# Swapping residues in a minibinder for bacterial glutamine cyclotransferase

The target is a bacterial glutamine cyclotransferase.

Target sequence: MAPSSGKMFHSIDVTANAGTAFDGRYLYQIAGDRINKIDPQNGAIVGTIPAPTDSDNSGLAWGEGSLWVGEYRERKIHQIDPQTGKVLRTLTSDRFVTGVTWVEGQLWHGTWEGDASDLRHVDPSTGEVIERIEMPAGMGVSGLESDGGDRFFCGGGDSGKVRAVRRKRSGAGAA

Starting binder sequence: MKEAIVKIIDKNNKLIPLAVDLSDDGKKITVEDDALVVVSLFVGGKFKFTIKRVEKGKTFKIELE

In silico complex, binder last:
């Protein structure tokens, strides 16, 4: 399938949130076992790289000059080289990993396992959870995007809804 | 009702995410300038993507399945 102006190009059959990322020039899109690099000016696929998994990639973000890809069932986030697809680092989570996003220098991701979901700010070097926003039971997070500020747009799991969730910006910790 | 995340890459290469509500008939969006529109839908536990280039002042439609 070749992209063209004004037409739908893709449908991706994945079991979890498959994301897109934008590096300021090129759009990246998970497509099964690979990531397409797309020129936004004409919609053309100008390159591909291997995705970290064949079918379990669950989110995609751009940060620190890298692509970051969630692996849903194995509870991982991979930092990969945008030129080659080489996995540079792998972080672990204690829940299934859904959407991944970068905002204000922070790596965030969603989880959705059973009826539990949260949004997590994690250390991109270690995967340690720095802060989280726990969702009410049954309120799934299947995808995650940032508005570049203090709002997340979350896929709503089985509900079919997209929800806005506001993250709290860090205060001094005094109150 | 279903919702979609729509990403608009404007002429200044800014990515602008939107959440939109979709009716059974879909949703029409008009762009103020030439843009690349990326629509992400979560349907039946799966994500679908649509990528379109839309000219200034034109309308595109977002549809389920």
């Amino acid at each position: 399938m070749a992209p063209s102006s004004g037409k739908m190009f893709h449908s991706i059959d994945v079991t979890a949130n498959a994301g897109t990322a934008f590096d300021g020039r090129y759009l990246y899109q998970i497509a099964g076992d690979r990531i397409n690099k797309i020129d936004p000016q004409n919609g053309a696929i100008v390159g591909t790289i291997p995705a970290p998994t064949d079918s379990d990639n669950s989110g995609l973000a751009w940060g620190e000059g890298s692509l970051w890809v969630g692996e849903y069932r194995e509870r991982k986030i991979h930092q990969i080289d945008p030129q080659t697809g080489k996995v540079l680092r792998t972080l672990t989570s204690d829940r299934f990993v859904t959407g991944v996003t970068w905002v204000e220098g922070q790596l965030w991701h969603g989880t959705w396992e059973g009826d539990a979901s949260d949004l997590r700010h994690v250390d991109p070097s270690t995967g340690e959870v720095i802060e989280r926003i726990e969702m009410p039971a049954g309120m799934g997070v299947s995808g995650l995007e940032s508005d570049g500020g203090d709002r997340f747009f979350c896929g709503g799991g089985d509900s079919g809804k997209v929800r806005a969730v506001r993250r709290k910006r860090s205060g001094a910790g005094a109150a | 009702m279903k919702e979609a995340i729509v990403k608009i890459i404007d002429k200044n290469n800014k990515l602008i995410p939107l959440a939109v509500d979709l009716s059974d008939d879909g949703k029409k969006i008009t762009v103020e300038d030439d843009a690349l529109v990326v629509v992400s839908l979560f349907v039946g536990g799966k994500f679908k993507f649509t990528i379109k280039r839309v000219e200034k002042g034109k309308t595109f439609k977002i549809e389920l399945e």

All structures and effects on binding described here are computed predictions, not measurements.

## 1. Do p.Ile9Leu and p.Leu15Val compromise predicted recognition of the target?

Yes, predicted recognition is weaker, and the starting design stays. The binder's Ile9, on strand 1, lies against the target's Phe22 and Pro40, while Leu15, on strand 2, also meets Phe22. The variant cannot be placed reliably on the target. Both swaps keep an oily side chain but move its branch point, and valine is shorter, so this patch may depend on shape as well as hydrophobicity.

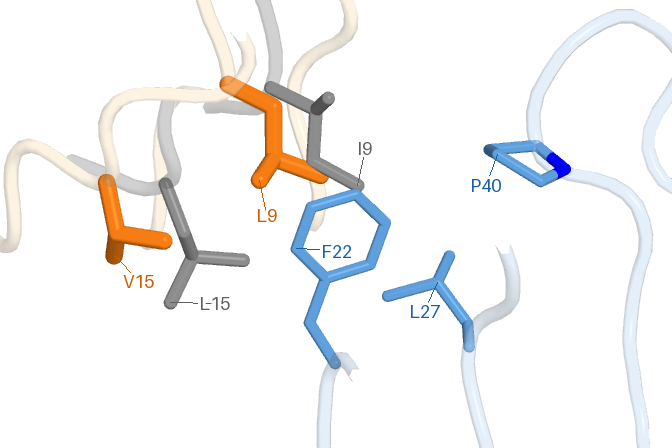
The binder's p.Ile9Leu and p.Leu15Val near target Phe22, Leu27 and Pro40, with old side chains gray, new ones orange and target residues blue. Throughout, dashed lines are the polar contacts of just the one model drawn; the discussion ignores those that don't recur across predictions.

## 2. Are p.Glu3Ser and p.Phe49Ile worth making?

Probably, yes. A large gain in binding is predicted, and this variant becomes the best design so far. On binder strand 1, Glu3 rests on the target's Val162; Ser3 keeps that contact, adds target Lys161 and forms a backbone-to-backbone hydrogen bond with target Gly160. On strand 5, Phe49 sits against the target's Ile12, Thr20 and Gln29, whereas Ile49 only grazes that region.

The binder shifts, bringing its Ile5 onto target Phe153 and its Phe42 onto target Gly155. Smaller side chains may let it settle better, though neither swap can be credited alone.

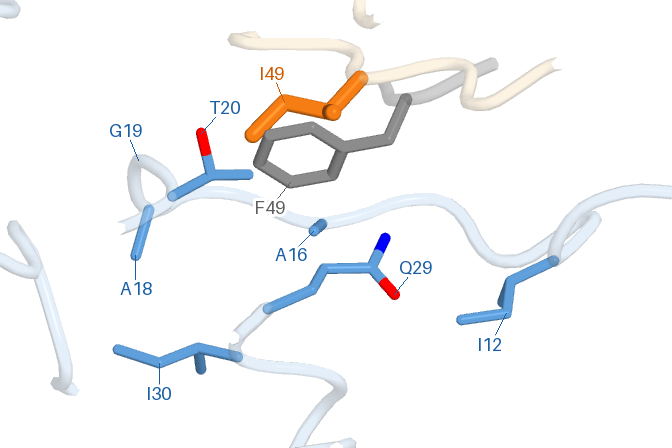
The binder's p.Phe49Ile near target Ile12, Gly19, Thr20 and Gln29.

## 3. Would p.Leu36Val and p.Val38Lys tighten or loosen the predicted grip?

Loosen it greatly, by prediction, so neither is kept. On binder strand 4, Leu36 contacts the target's Pro40, and Val38 lightly touches target Thr20 and Leu27. No dependable arrangement emerges for the variant. Valine may fall short of the proline, or lysine may bring a charge into a space better suited to a small nonpolar group.

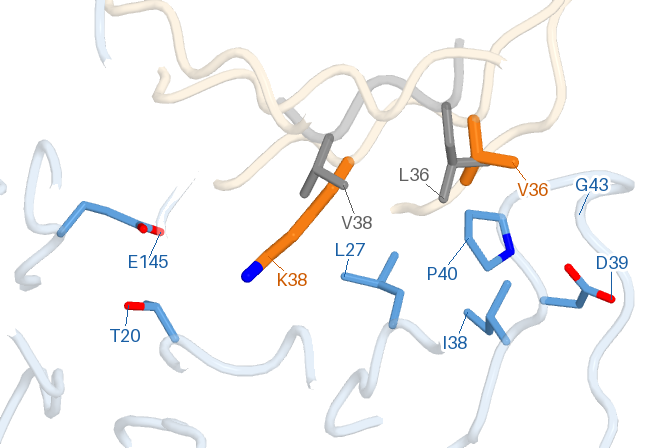
The binder's p.Leu36Val and p.Val38Lys near target Thr20, Leu27 and Pro40.

## 4. Is it true that p.Ile5Pro, p.Lys7Glu and p.Lys11Phe would leave predicted binding unaffected?

No, predicted binding drops sharply, and the swaps are discarded. The binder's Ile5 covers target Glu145, Phe153 and Val162. Further along strand 1, Lys7 hydrogen-bonds to target Thr20 and forms a salt bridge with Glu145, while the backbone of Lys11, in a loop, bonds to target Gln41.

The variant has no convincing bound position. Proline tends to disrupt strands, and glutamate would face a like charge, so either could be responsible.

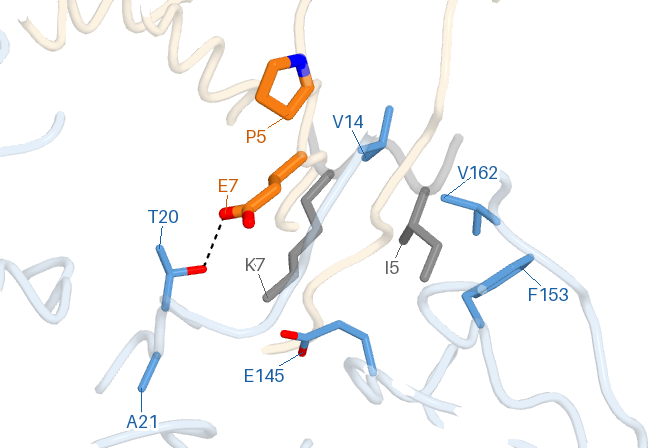
The binder's p.Lys7Glu and p.Ile5Pro near target Thr20, Glu145, Phe153 and Val162.

## 5. Do p.Ala19Ile, p.Leu36Tyr and p.Arg53Pro push predicted affinity up or down?

Far down, in the prediction, and none is retained. The binder's Ile19, on strand 2, extends alanine's contact with target Phe153 to Val162 and Ala164. Binder Tyr36 keeps leucine's contact with target Pro40 and bonds to the backbone of Gln41. On strand 5, however, Arg53 gives up its own bond to that backbone, and Pro53 meets target Met8 instead.

The binder moves, and its Lys11 and Asn13 also lose their bonds to target Gln41. The new contacts apparently cannot offset the disturbance.

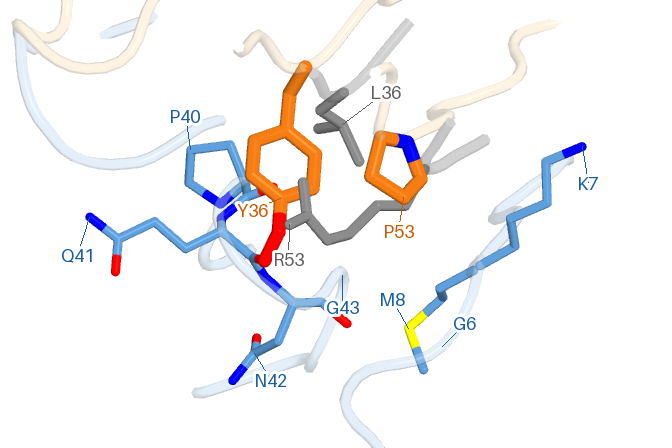
The binder's p.Arg53Pro and p.Leu36Tyr near target Met8, Pro40, Gln41 and Asn42.

## 6. Does p.Leu15Trp compromise predicted recognition of the target?

Yes, predicted recognition suffers badly, and leucine stays. The binder's Leu15 sits against target Phe22, but with tryptophan the complex no longer has a well-defined arrangement. The large, rigid ring probably does not fit. Taken with the earlier variant containing valine here, this suggests that leucine is close to the size this spot accepts.

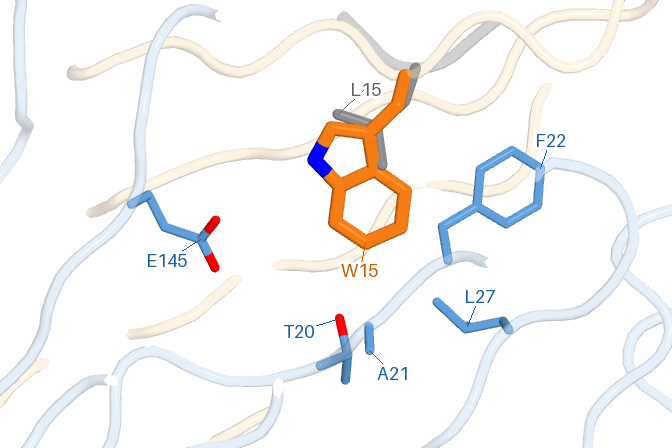
The binder's p.Leu15Trp near target Thr20, Phe22, Leu27 and Glu145.

## 7. Is p.Pro17Thr worth making?

Probably, yes. A gain in binding is predicted, making this the best design so far. On binder strand 2, Pro17 touches the target's Asp147, whereas Thr17 leans on target Phe153. Binder Leu36 also picks up target Leu27. Threonine suits strands, restores the backbone NH that proline lacks and offers a methyl group to an aromatic ring, any of which may help.

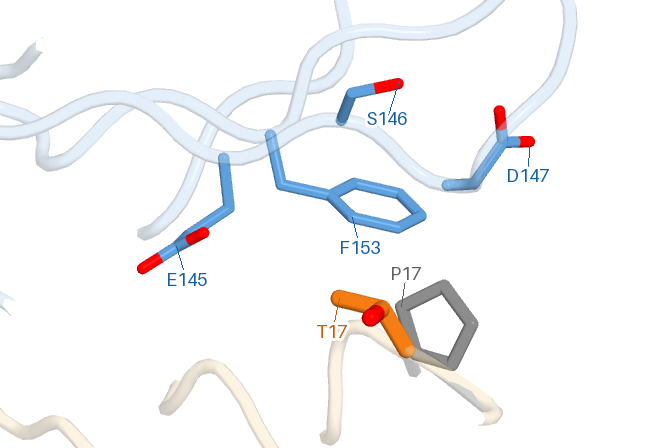
The binder's p.Pro17Thr near target Glu145, Asp147 and Phe153.

## 8. Would p.Asn13Gly and p.Lys52Met tighten or loosen the predicted grip?

Neither, likely, so the best design so far is unchanged. The binder's Asn13, on strand 2, touches target Phe22 and hydrogen-bonds to Gln41; glycine loses the bond and merely brushes the target. On strand 5, Lys52 skims target Gly6 and Lys7, while Met52 reaches target Pro3. The asparagine's bond seems dispensable, unless the methionine compensates.

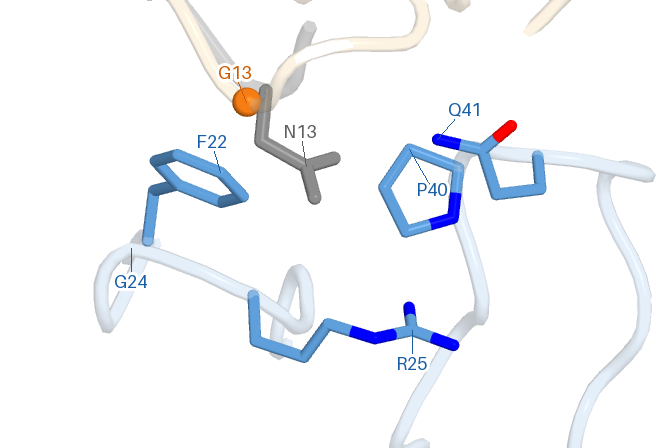
The binder's p.Asn13Gly near target Phe22, Gly24 and Gln41.

## 9. Is it true that p.Lys11Gln would leave predicted binding unaffected?

Yes, predicted binding is essentially unaffected, and the swap is not adopted. This binder loop residue bonds to the target's Gln41 through its backbone, which glutamine does just as lysine does. The positive charge therefore appears to contribute little.

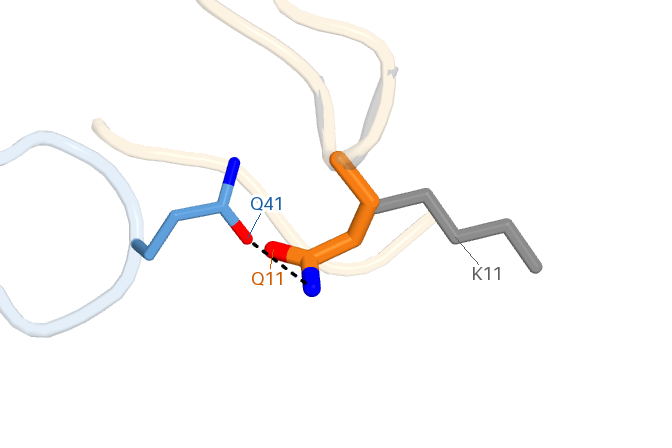
The binder's p.Lys11Gln beside target Gln41.

## 10. Do p.Leu18Ile and p.Ala19Arg push predicted affinity up or down?

Neither direction, it seems, and both are left behind. On binder strand 2, position 18 only grazes target Phe153 with either side chain. Arg19 keeps alanine's contact with that ring, and also lies against target Val162 and bonds to its backbone. The cost of immobilizing a long, flexible side chain may cancel the benefit.

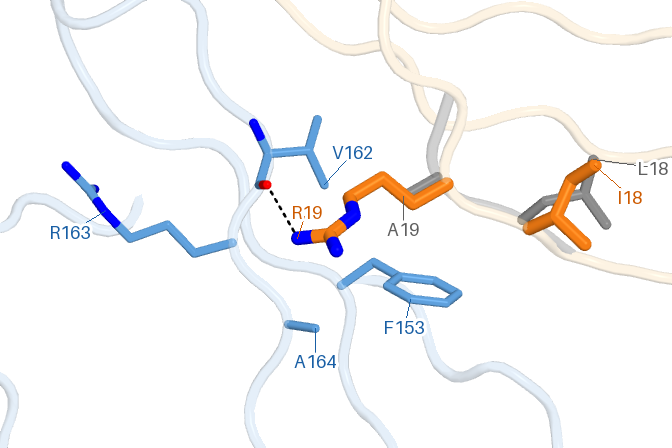
The binder's p.Ala19Arg and p.Leu18Ile near target Phe153, Val162, Arg163 and Ala164.

## 11. Do p.Asn13Leu, p.Ala19Met and p.Lys52Met compromise predicted recognition of the target?

No, predicted recognition is about the same, and the swaps are not carried forward. The binder's Leu13 trades asparagine's hydrogen bond for packing against target Phe22, Arg25 and Gln41. Binder Met19 stretches beyond target Phe153 to Val162, Arg163 and Ala164, while Met52 has no lasting contact in place of lysine's faint one.

Elsewhere, binder Ser3 and Lys11 lose hydrogen bonds, so gains and losses may balance. Again, extra reach at binder position 19 comes with no net benefit.

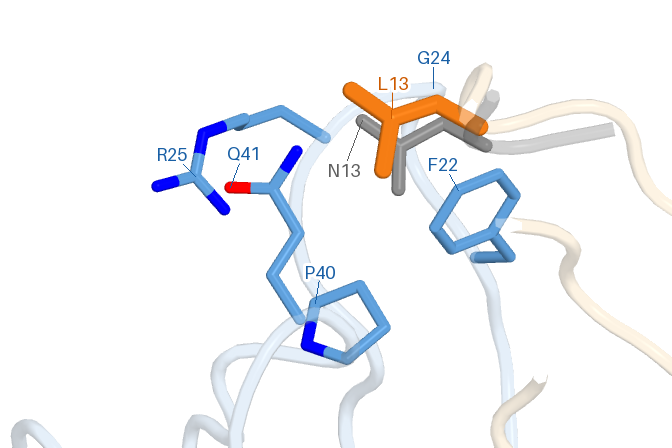
The binder's p.Asn13Leu near target Phe22, Arg25 and Gln41.

## 12. Are p.Ala4Tyr and p.Leu18Ile worth making?

Probably not; binding is predicted to fall, and both are dropped. Binder position 4, on strand 1, only brushes target Val162 before and after, and position 18 likewise keeps its faint contact with target Phe153. The binder shifts, but these contacts do not explain the loss. Tyrosine is the likelier cause, since p.Leu18Ile also appears in a neutral variant.

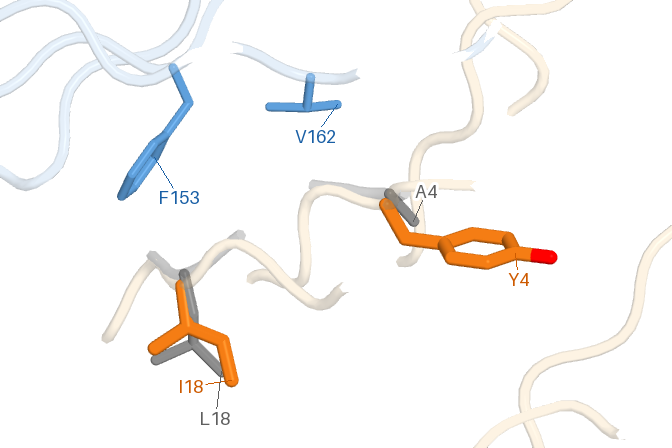
The binder's p.Ala4Tyr and p.Leu18Ile near target Phe153 and Val162.

## 13. Would p.Ala4Gly, p.Lys7Arg and p.Ile51Ser tighten or loosen the predicted grip?

Loosen it considerably, by prediction, so none is kept. The binder's Ala4 skims target Val162, Lys7 bonds to target Thr20 and Glu145, and Ile51, on strand 5, rests on target Leu27 and Gln29. The variant cannot be positioned with confidence. Glycine may destabilize the strand, arginine keeps the charge but changes its shape, and serine removes nonpolar bulk; their effects cannot be separated.

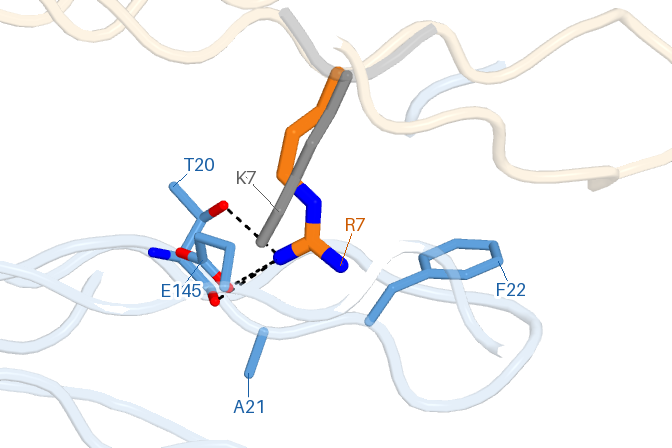
The binder's p.Lys7Arg near target Thr20, Phe22 and Glu145.

## 14. Is it true that p.Lys48Asn and p.Lys52Arg would leave predicted binding unaffected?

Yes, essentially no change is expected, and the lysines stay. Both sit on binder strand 5 and hardly engage the target. Position 48 moves from grazing target Ile12 and Asp13 to grazing Ser11, and position 52 from target Gly6 and Lys7 to Met8. Such marginal contacts probably leave room for various polar side chains.

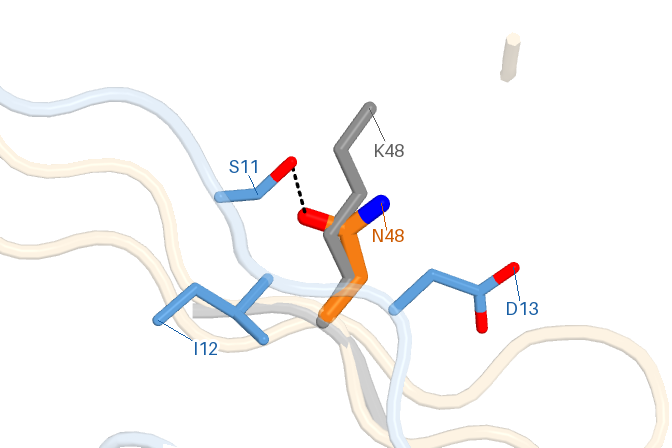
The binder's p.Lys48Asn near target Ser11, Ile12 and Asp13.

## 15. Do p.Thr17Pro, p.Val38Thr and p.Ile49Leu push predicted affinity up or down?

Steeply down, in the prediction, and the variant is set aside. Binder position 17 leaves target Phe153 for Asp147, undoing the earlier helpful swap. The more polar Thr38 only brushes target Leu27, which valine contacts fully, and binder Leu36 loses Leu27 too. Binder Leu49 keeps isoleucine's backbone bond with target Ile12 and its contact with Thr20, but exchanges Gly19 for Gln29. The returning proline probably explains part of the loss, and poorer cover of target Leu27 may add to it.

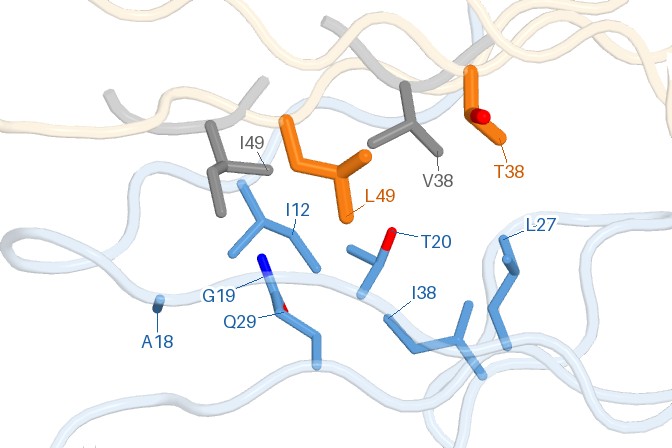
The binder's p.Ile49Leu and p.Val38Thr near target Ile12, Thr20, Leu27 and Gln29.

## 16. Do p.Leu18Met, p.Phe47Glu and p.Leu64Tyr compromise predicted recognition of the target?

No, predicted recognition improves, and this becomes the best design so far. On binder strand 5, Phe47 lies against target Val14 and Asn17; Glu47 instead hydrogen-bonds to the backbone of target Gly19, despite coming near the like charge of Glu145. In a binder loop, Tyr64 reaches target Gly160, where leucine has no stable contact. Binder Met18, like leucine, only skims target Phe153.

The binder's Gly45 also gains a backbone bond with target Gly157. These new contacts with target loops plausibly explain the gain, though no swap is tested alone.

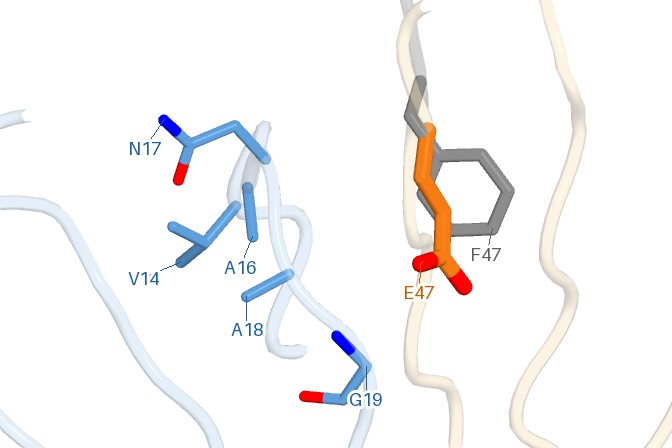
The binder's p.Phe47Glu near target Val14, Asn17 and Gly19.

## 17. Are p.Lys2Leu, p.Lys7Ala and p.Glu55Ala worth making?

Probably not; weaker binding is predicted, and none is adopted. In the binder's loops, Leu2 keeps lysine's contact with target Gly160 but loses its bond to the Ser159 backbone, and position 55 has no persistent contact either way. Binder Ala7 gives up the bonds to target Thr20 and the salt bridge with Glu145, and binder Tyr64 slips off target Gly160. Losing Lys7 is the most obvious chemical cost, though it is not isolated.

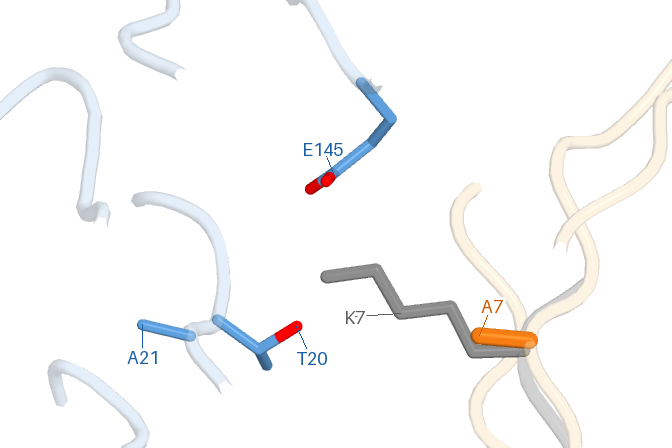
The binder's p.Lys7Ala near target Thr20, Ala21 and Glu145.

## 18. Would p.Phe42Tyr tighten or loosen the predicted grip?

Neither, likely, so phenylalanine stays. On binder strand 4, either ring lies over the target's Ser142, Gly143, Gly155 and Val162, although binder Ser3 loses its packing on Val162 in the variant. Glycines leave an open surface that suits a flat ring, and the added hydroxyl appears to be tolerated without finding a partner.

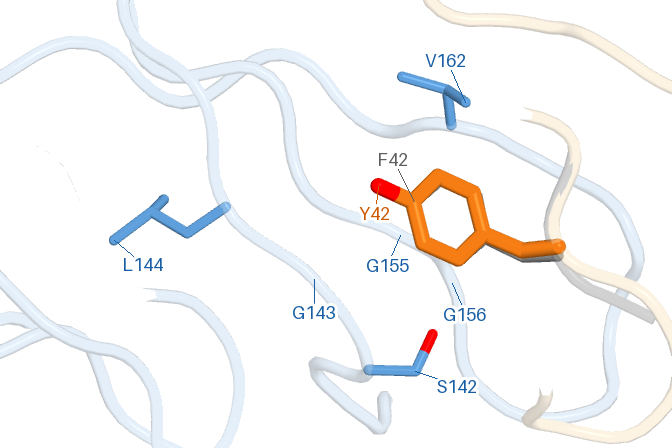
The binder's p.Phe42Tyr near target Ser142, Gly143, Gly155 and Val162.

## 19. Is it true that p.Ala4Arg would leave predicted binding unaffected?

No, predicted binding drops, and alanine stays. Binder Arg4 barely reaches target Val162, just like alanine. The losses are elsewhere: binder Lys2 lets go of target Ser159 and Gly160, and binder Asp10 loses its backbone bond to target Gln41. Together with the tyrosine variant, this suggests that bulk here unsettles strand 1 indirectly.

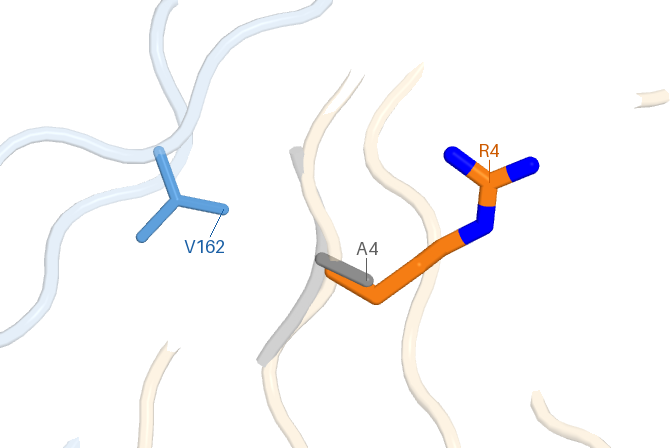
The binder's p.Ala4Arg beside target Val162.

## What does this target want from a binder?

The best design overall is variant 16, which carries p.Glu3Ser, p.Pro17Thr, p.Leu18Met, p.Phe47Glu, p.Phe49Ile and p.Leu64Tyr. It is predicted to bind far better than the starting design, with a confidently modelled interface.

Final binder sequence: MKSAIVKIIDKNNKLITMAVDLSDDGKKITVEDDALVVVSLFVGGKEKITIKRVEKGKTFKIEYE

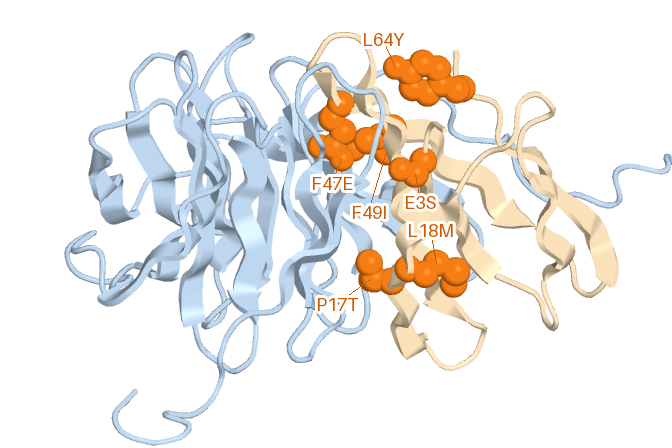
The whole final complex, with the target pale blue, the binder pale orange and side chains that differ from the start as orange spheres.

The predictions favor closely fitting nonpolar side chains across the binder's strands. Binder Ile9, Leu15, Leu36, Val38 and Ile51 cover the target's Phe22, Leu27 and Pro40. Binder Ile5 and Thr17 meet target Phe153, and a phenylalanine or tyrosine at binder position 42 lies over target Gly143 and Gly155.

Among polar contacts, they favor binder Lys7 paired with target Thr20 and Glu145, and they retain binder Arg53 at target Gln41. Along the target's loops, the favored combinations are binder Ser3 with Ile49, and Glu47 with Tyr64 and Met18. Binder positions 11, 13, 19, 48 and 52 accept some substitutions without predicted gain.

The predictions argue against tryptophan at binder position 15, bulk at position 4 and proline at position 17. Less certainly, because those swaps come in groups, they discourage proline at binder positions 5 and 53, replacing Lys7, and putting polar side chains against the target's Leu27.